Biochemist: The acyl carrier protein of Picosynechococcus sp. presents a surface crowded with carboxylates, which are costly to pull out of water. How does an antibody Fv cover such a site?

The target is: MNQEIFDKIKNIIVDQLDVDADSVSPESNFISDLDADSLDTVELVMAFEEEFDIDIPDDVAEKITTVGEAVNIIAEKTGAN

The starting design is: VH: QVQLQESGPGLVKPSETLSLTCTVSGFSFKIRVVHWVRQAPGKGLEWLGVISKSGVTVYNTPFTSRLTISVDTSKNQFSLKLSSVTAADTAVYYCARLVSQDGGHWGQGTLVTVSS VL: EIVLTQSPDFQSVTPKEKVTITCRASQSVSSNLHWYQQKPDQSPKLLIKHASRSVSGIPSRFSGSGSGTDFTLTINSLEAEDAATYYCQQSFQLPETFGQGTKLEIK

Structure prediction before any mutation:
């Protein structure tokens, strides 16, 4: 798992969802652990795309459930594997 | 902690536009999504719509032609406008963050009466 | 839209009894179902989130269970202050929806 990507995503998640930074881990589920609703998830994906200058297709985005999964997809899209 | 407060005129004439403001205050100014919910006297809760701080909105289907929800991020304010009101729009209007790590955050509600 | 149907609409209850309220969704909402309590002239208050997750400051006598389409709110030893109207709400799909409410009164 890419730590630099994780740290950037964590900052976005904390800002977007108003959650404690300590509650954000690779295992955290956006909905059940971090209390995101469907509008929150759309906003998060848009923020990730902007931060990393990537495109995350809707069908890929809807399958992201944990923070670690988001990190892995961003790492793949940016070539940071 | 986070507080939401609705404000606006309590009386609106039929066919006019109902206008409300939701002001978000407290230690954190990071509320990014606000829902609007109303409750007619003696009735249940009715979801009206949701807005993000970036301005993305989703409205409940019956209201798509009459409802406008907006945000002014510089003032931490969310606004609701409902046009062409009738007596059926008489209700207590709430702005809320429905679910969060700290629980839900609802405004106290403001009664709007539609009457000539 | 996802319709939430609560049962019963109304229940007269005795203190210290166990009370259950059900919520049935017209299609699966996974675990994205939440329970609220509303007392007269007050804003709704979140009791249970994500079907079964506790909320800070809510008495432990309140619990929730279920997933998919069938959900239950349980009050394990009713107190007089629990007389209120209870609503379920789904956040799985926009537009979000509330159940019609279940009113509890004390005998």
């Amino acid at each position: 798992m890419n730590q630099e990507i994780f740290d950037k995503i964590k900052n976005i998640i904390v800002d977007q969802l108003d959650v404690d930074a300590d509650s954000v881990s690779p295992e955290s589920n956006f909905i059940s652990d971090l209390d995101a609703d469907s509008l929150d998830t759309v906003e998060l994906v848009m923020a990730f795309e902007e931060e990393f200058d990537i495109d995350i297709p809707d069908d890929v985005a809807e399958k992201i459930t944990t923070v670690g999964e988001a990190v892995n997809i961003i790492a793949e899209k940016t070539g940071a594997n | 902690q986070v507080q939401l407060q609705e404000s606006g005129p309590g009386l609106v004439k039929p066919s006019e536009t109902l206008s409300l403001t939701c002001t978000v205050s407290g230690f954190s100014f990071k509320i990014r999504v606000v829902h609007w919910v109303r409750q007619a006297p003696g009735k249940g809760l009715e979801w009206l719509g949701v807005i993000s701080k970036s301005g993305v909105t989703v409205y409940n289907t019956p209201f798509t032609s009459r409802l406008t929800i907006s945000v002014d991020t510089s003032k931490n304010q969310f606004s609701l406008k409902l046009s062409s009101v009738t007596a059926a729009d008489t209700a207590v209007y709430y702005c809320a963050r429905l679910v969060s790590q700290d629980g839900g955050h609802w405004g106290q509600g403001t009664l709007v009466t539609v009457s000539s | 839209e996802i319709v939430l149907t609560q049962s019963p609409d109304f229940q007269s209850v005795t203190p210290k009894e166990k009370v259950t309220i059900t919520c049935r969704a017209s299609q699966s909402v996974s675990s994205n179902l939440h329970w609220y309590q509303q007392k007269p002239d007050q804003s709704p208050k979140l009791l249970i989130k994500h079907a079964s997750r506790s909320v800070s400051g809510i008495p432990s006598r309140f619990s929730g269970s279920g997933s998919g389409t069938d959900f239950t709110l349980t009050i394990n030893s009713l107190e007089a202050e629990d007389a209120a109207t209870y609503y379920c709400q789904q956040s799985f799909q926009l537009p979000e929806t509330f159940g019609q409410g279940t009113k509890l009164e004390i005998k």

Structural biologist: In general, a buried carboxylate needs hydrogen bond donors or a positive charge to replace the water it loses. All the structures and outcomes here are computed predictions, judged at the interface, rather than measurements. Numbering is sequential along each chain and follows no antibody scheme.

Biochemist: What does light-chain L94E, in CDR-L3, do?

Structural biologist: Predicted binding is improved, and this becomes the working design. The start has no reliable placement on the target, whereas this variant settles with light-chain Glu94 hydrogen bonded to target Ser38. Leucine's side chain cannot make that bond, which may outweigh the repulsion from nearby target Asp37.

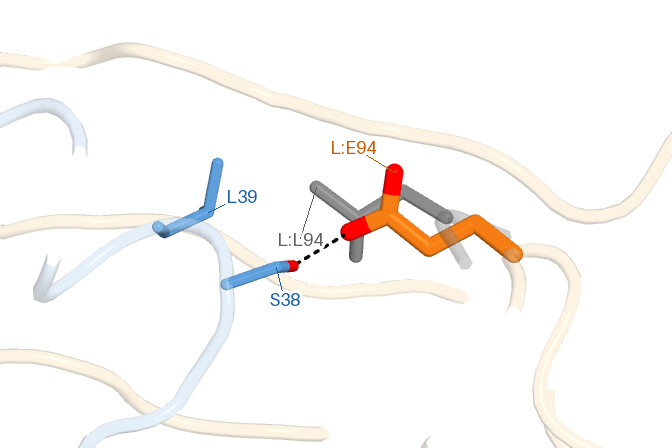
Light-chain L94E near target Ser38 and Leu39, with the old side chain gray, the new one orange and target residues blue. Here and below, any dashes link polar atoms that lie close in one sampled model; the description keeps to bonds found in a majority of the models.

Biochemist: And heavy-chain V33E, in CDR-H1?

Structural biologist: It ranks far worse. Heavy-chain Val33 rests against target Asp37, and with glutamate there the model cannot place the antibody with confidence. Forcing two carboxylates together is the likely problem. Valine stays.

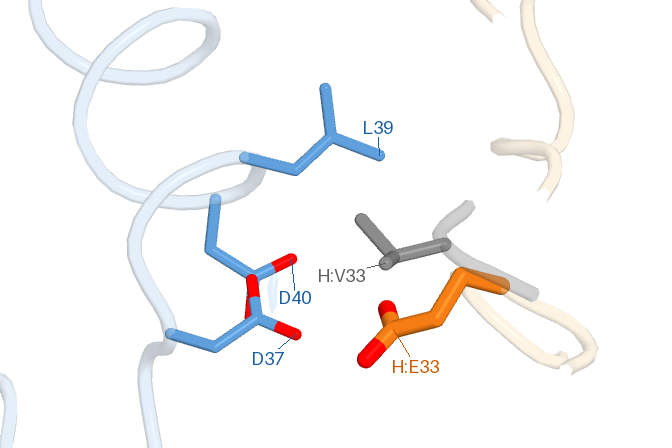
Heavy-chain V33E with target Asp37, Leu39 and Asp40.

Biochemist: What about heavy-chain Q101H, in CDR-H3?

Structural biologist: Predicted binding is essentially unchanged. The glutamine lies against target Val19 and hydrogen bonds to target Ser23 and the Asp20 backbone. Histidine trades these for contact with target Asp18, while keeping a backbone hydrogen bond to target Asp35.

Elsewhere, heavy-chain Lys30 gains a salt bridge to target Asp18, light-chain Arg53 switches from target Asp33 to Asp35, and heavy-chain Val99 loses contact with that same Asp35. Gains and losses seem to cancel, and the working design keeps glutamine.

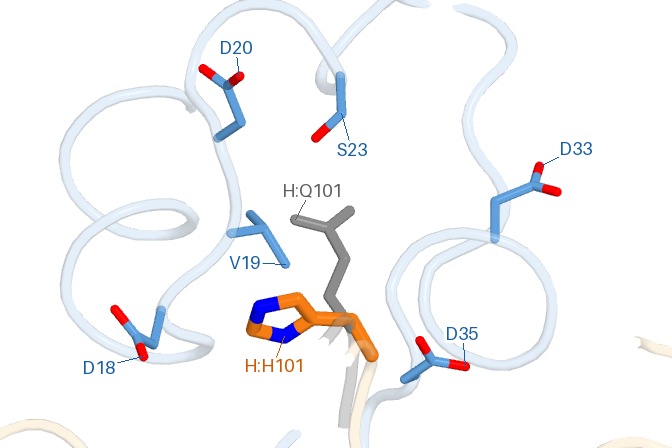
Heavy-chain Q101H with target Asp18, Val19, Asp20, Ser23 and Asp35.

Biochemist: In the same loop, how does heavy-chain R97M fare?

Structural biologist: It is expected to be a weaker binder, so arginine stays. Heavy-chain Arg97 forms a salt bridge with target Asp40 and a hydrogen bond to the target's Asp35 backbone. Methionine is also long, but lacks the charge and the donors, which probably explains why its complex is uncertain.

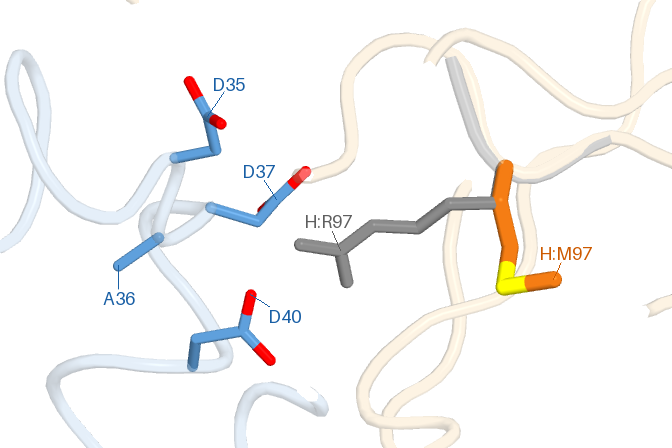
Heavy-chain R97M, overlaid on the earlier design's pose, with target Asp35, Asp37 and Asp40.

Biochemist: What happens with light-chain H50N, in CDR-L2?

Structural biologist: Predicted binding is sharply reduced, and the mutation is dropped. Light-chain His50 sits against target Ile31 and Ser32, hydrogen bonding to the backbone of the former and to target Asp35. With asparagine, no dependable arrangement emerges. An amide can hydrogen bond too, so the ring's reach and shape may be what matters.

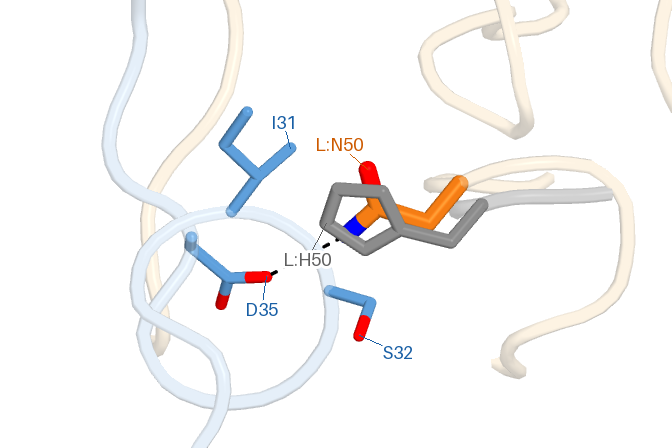
Light-chain H50N with target Ile31, Ser32 and Asp35.

Biochemist: Suppose heavy-chain S100K and Q101Y come together in CDR-H3?

Structural biologist: That variant is far less likely to bind, by the model. Heavy-chain Ser100 only grazes target Asp35, while heavy-chain Gln101 reaches target Val19, Asp20, Ser23 and Asp35. After both mutations the placement is unreliable, despite the added positive charge. The larger side chains may crowd the loop, but their effects cannot be separated, and neither is kept.

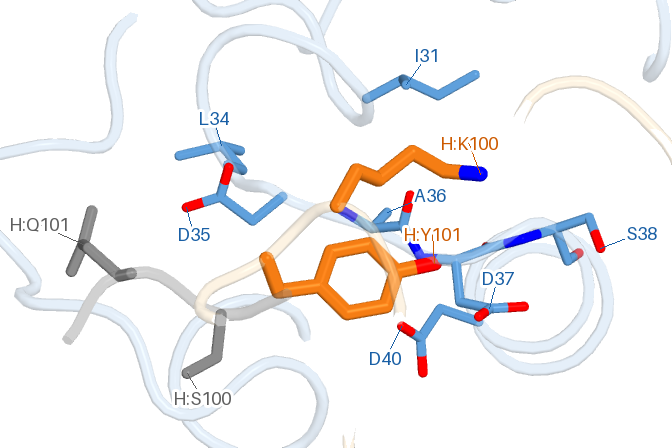
Heavy-chain S100K and Q101Y, overlaid on the earlier design's pose, with target Ile31, Asp35, Asp37 and Asp40.

Biochemist: How about heavy-chain S54H, in CDR-H2?

Structural biologist: It ranks about the same. The serine hydrogen bonds to target Glu43. Histidine preserves that bond and also leans on the glutamate, while heavy-chain Lys30 gains a salt bridge to target Asp18. The extra contacts bring no clear predicted benefit, and the working design stays as it is.

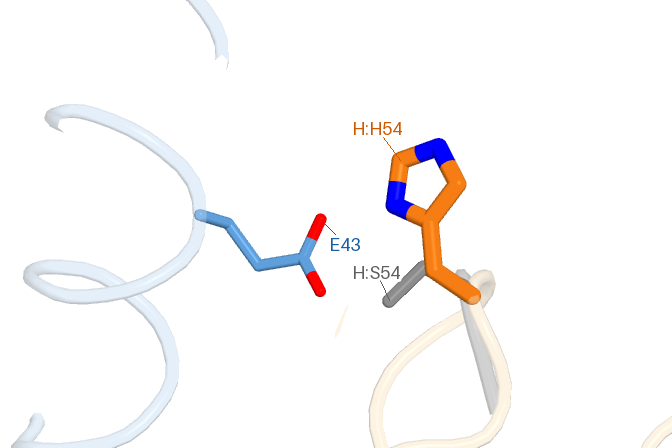
Heavy-chain S54H with target Glu43.

Biochemist: What comes of heavy-chain R32Y, in CDR-H1, with light-chain H50L?

Structural biologist: The pair is far inferior by the score and is set aside. Heavy-chain Arg32 forms a salt bridge with target Asp15 and touches target Gln16. Tyrosine removes that positive charge, leucine cannot make the hydrogen bonds of light-chain His50, and no convincing complex results. Given the asparagine variant, losing the histidine could be enough, though this pair cannot show that.

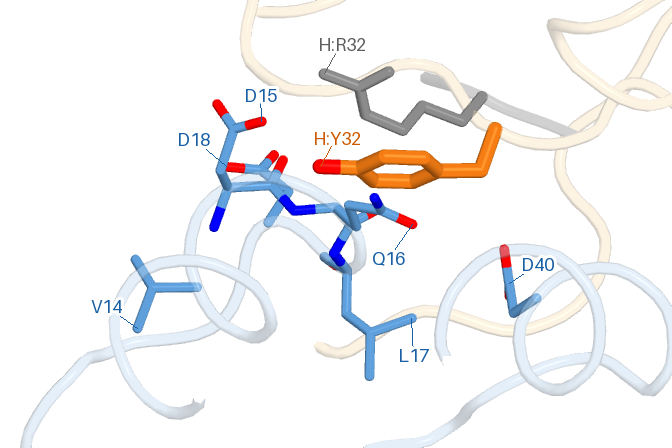
Heavy-chain R32Y, overlaid on the earlier design's pose, with target Asp15, Gln16 and Asp18.

Biochemist: And heavy-chain S54L?

Structural biologist: This is expected to be a stronger binder, and it becomes the working design. Leucine gives up serine's side-chain hydrogen bond and lies against target Glu43, which also gains a salt bridge from heavy-chain Arg32. Histidine touches that glutamate too, so contact alone doesn't explain the gain. Perhaps an aliphatic side chain fits better along the glutamate's methylene groups.

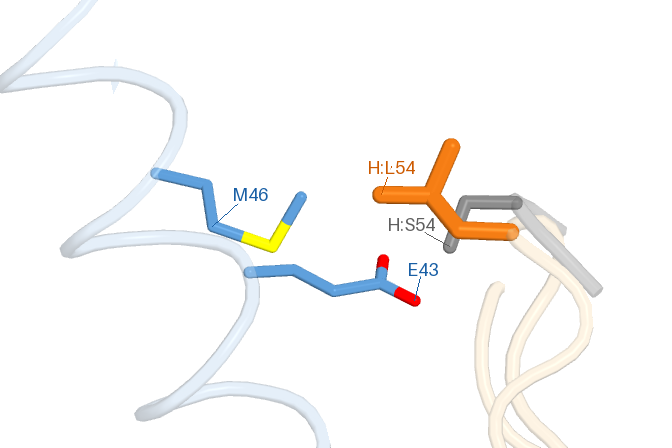
Heavy-chain S54L with target Glu43 and Met46.

Biochemist: What about heavy-chain V33K and V50R, in CDR-H1 and CDR-H2?

Structural biologist: Together they rank far worse, so both valines remain. Each valine touches target Leu39, and heavy-chain Val33 also meets target Asp37. With the long, charged replacements, the model finds no settled binding mode. I infer that this nonpolar spot prefers compact hydrophobic partners despite its acidic surroundings, which also fits the heavy-chain V33E result.

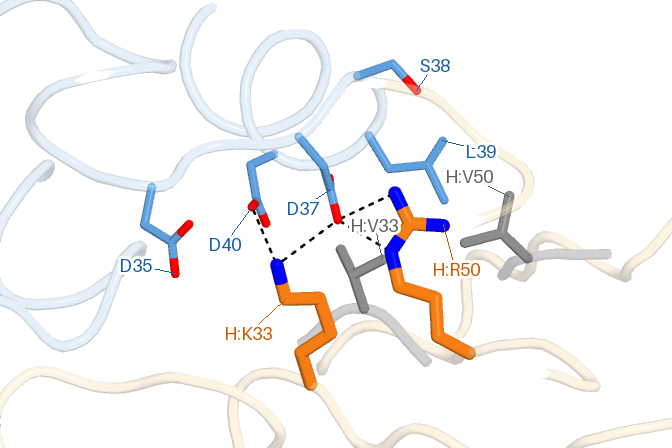
Heavy-chain V33K and V50R with target Asp37, Ser38, Leu39 and Asp40.

Biochemist: How do heavy-chain R32N and V99K do?

Structural biologist: Predicted binding is greatly reduced, and neither is carried forward. In the working design, heavy-chain Arg32 touches target Gln16 and pairs with target Glu43, while heavy-chain Val99 in CDR-H3 rests on target Asp35. Lysine might seem a natural partner for that aspartate, but the variant's geometry is too uncertain to assign contacts or blame either mutation.

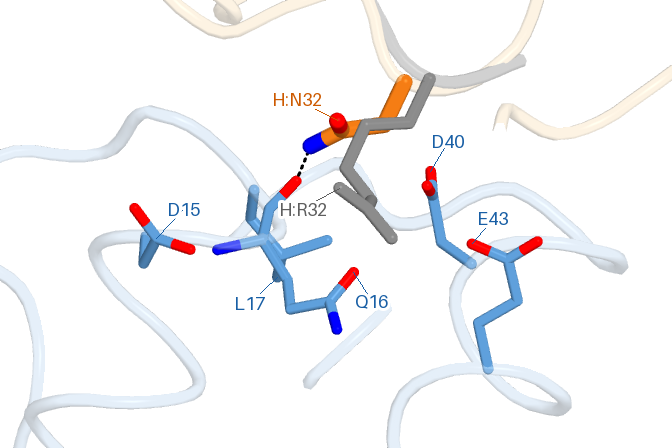
Heavy-chain R32N with target Asp15, Gln16, Asp40 and Glu43.

Biochemist: And heavy-chain R97M combined with light-chain E94D?

Structural biologist: That is expected to be a much weaker binder, and it is dropped. The methionine makes no consistent target contact, so arginine's links to target Asp35 and Asp40 are gone. Light-chain Asp94 still hydrogen bonds to target Ser38, as the glutamate does. Heavy-chain R97M already ranks worse alone and probably contributes here, but the shorter acid's own effect is unknown.

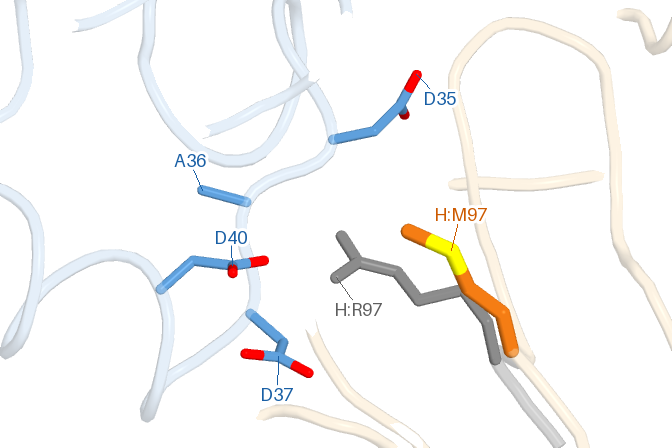
Heavy-chain R97M with target Asp35, Ala36, Asp37 and Asp40.

Biochemist: What does heavy-chain R32T do?

Structural biologist: Predicted binding is about unchanged. Threonine loses the salt bridge to target Glu43 but stays against target Gln16, adding hydrogen bonds to that residue's backbone and to target Asp40. These plausibly compensate, so lost charge alone is a poor explanation for the pairs with tyrosine or asparagine here. The working design retains arginine.

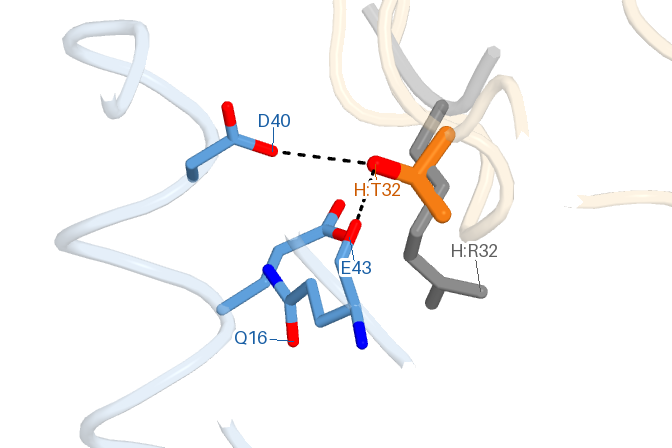
Heavy-chain R32T with target Gln16, Asp40 and Glu43.

Biochemist: What about heavy-chain K30R in CDR-H1 with heavy-chain S52H in CDR-H2?

Structural biologist: By the model, this variant is much less likely to bind. Heavy-chain Lys30 touches target Asp18, and heavy-chain Ser52 tucks against target Leu39 while hydrogen bonding to target Glu43. The variant has no trustworthy placement. A ring may be too bulky for the serine's niche, but neither mutation is isolated, and neither is kept.

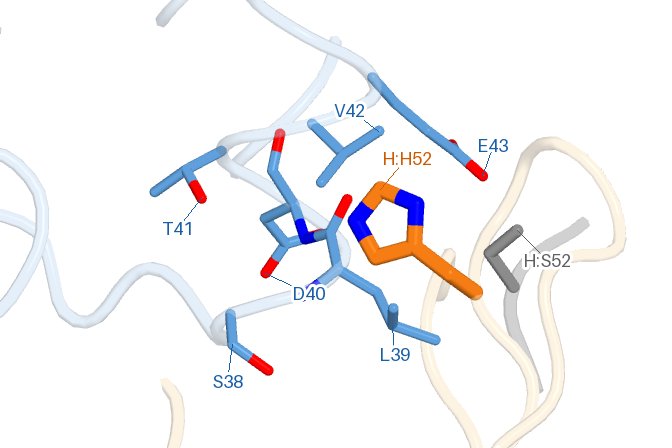
Heavy-chain S52H, overlaid on the earlier design's pose, with target Leu39, Val42 and Glu43.

Biochemist: And heavy-chain V56L in CDR-H2 with light-chain R53K in CDR-L2?

Structural biologist: The pair is superior by the score, and both are carried forward. Heavy-chain Val56 only brushes target Leu39, whereas the longer leucine sits against both target Leu39 and Val42. Light-chain Lys53 preserves arginine's salt bridge to target Asp33 and its hydrogen bond to the target's Ser32 backbone. Fuller hydrophobic contact is a plausible reason, although the credit belongs to the pair.

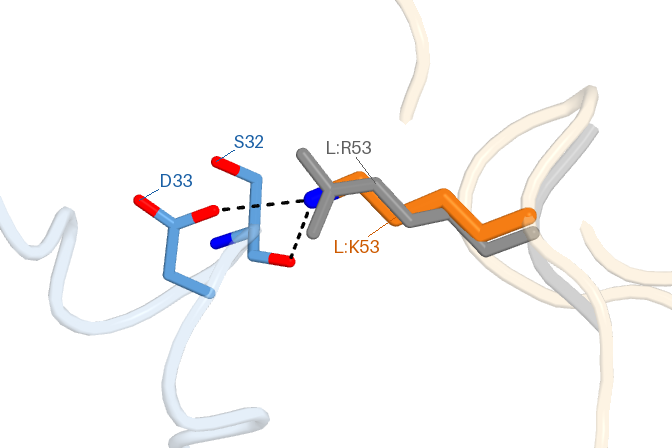
Light-chain R53K with target Ser32 and Asp33.

Biochemist: Which design ranks best overall?

Structural biologist: The one carrying heavy-chain S54L and V56L with light-chain R53K and L94E. It ranks far better than the start, and its predicted interface is moderately confident.

Its sequence is: VH: QVQLQESGPGLVKPSETLSLTCTVSGFSFKIRVVHWVRQAPGKGLEWLGVISKLGLTVYNTPFTSRLTISVDTSKNQFSLKLSSVTAADTAVYYCARLVSQDGGHWGQGTLVTVSS VL: EIVLTQSPDFQSVTPKEKVTITCRASQSVSSNLHWYQQKPDQSPKLLIKHASKSVSGIPSRFSGSGSGTDFTLTINSLEAEDAATYYCQQSFQEPETFGQGTKLEIK

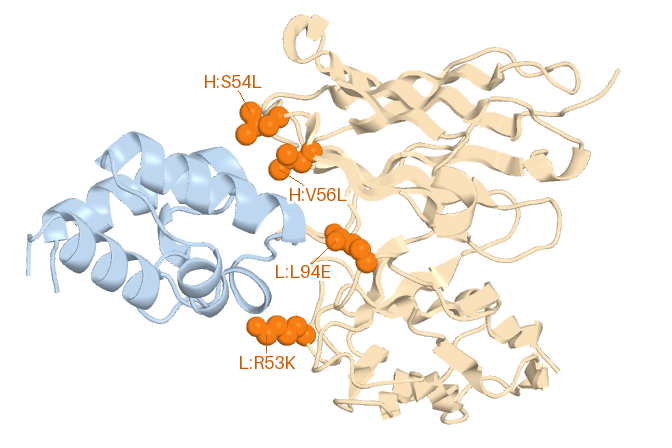
The whole final complex, with the target pale blue, the binder pale orange and side chains that differ from the start as orange spheres.

Biochemist: So what does this target want from a binder?

Structural biologist: The predictions favor nonpolar cover over the target's hydrophobic patch, with well-placed polar partners around it. Heavy-chain Val33, Val50 and Leu56 surround target Leu39, with the leucine also reaching target Val42. Beside them, heavy-chain Leu54 lies against target Glu43, and the small heavy-chain Ser52 hydrogen bonds to it.

Among the polar contacts, single mutations best support a cation, heavy-chain Arg97, at target Asp40; a hydrogen-bonding ring, light-chain His50, at target Ile31 and Asp35; and an acceptor, light-chain Glu94, at target Ser38. Heavy-chain Lys30 and light-chain Lys49 and Lys53 add modelled salt bridges to target Asp15, Asp35 and Asp33, respectively. Heavy-chain positions 32 and 101 have some latitude, accepting threonine and histidine, respectively.

The predictions argue against an acid at heavy-chain position 33 and against giving up heavy-chain Arg97 or light-chain His50. Less directly, the paired mutations warn against extra bulk at heavy-chain position 52 and long cations at heavy-chain positions 33, 50, 99 and 100. Even on so acidic a target, positive charge appears useful only where it has room and a partner within reach.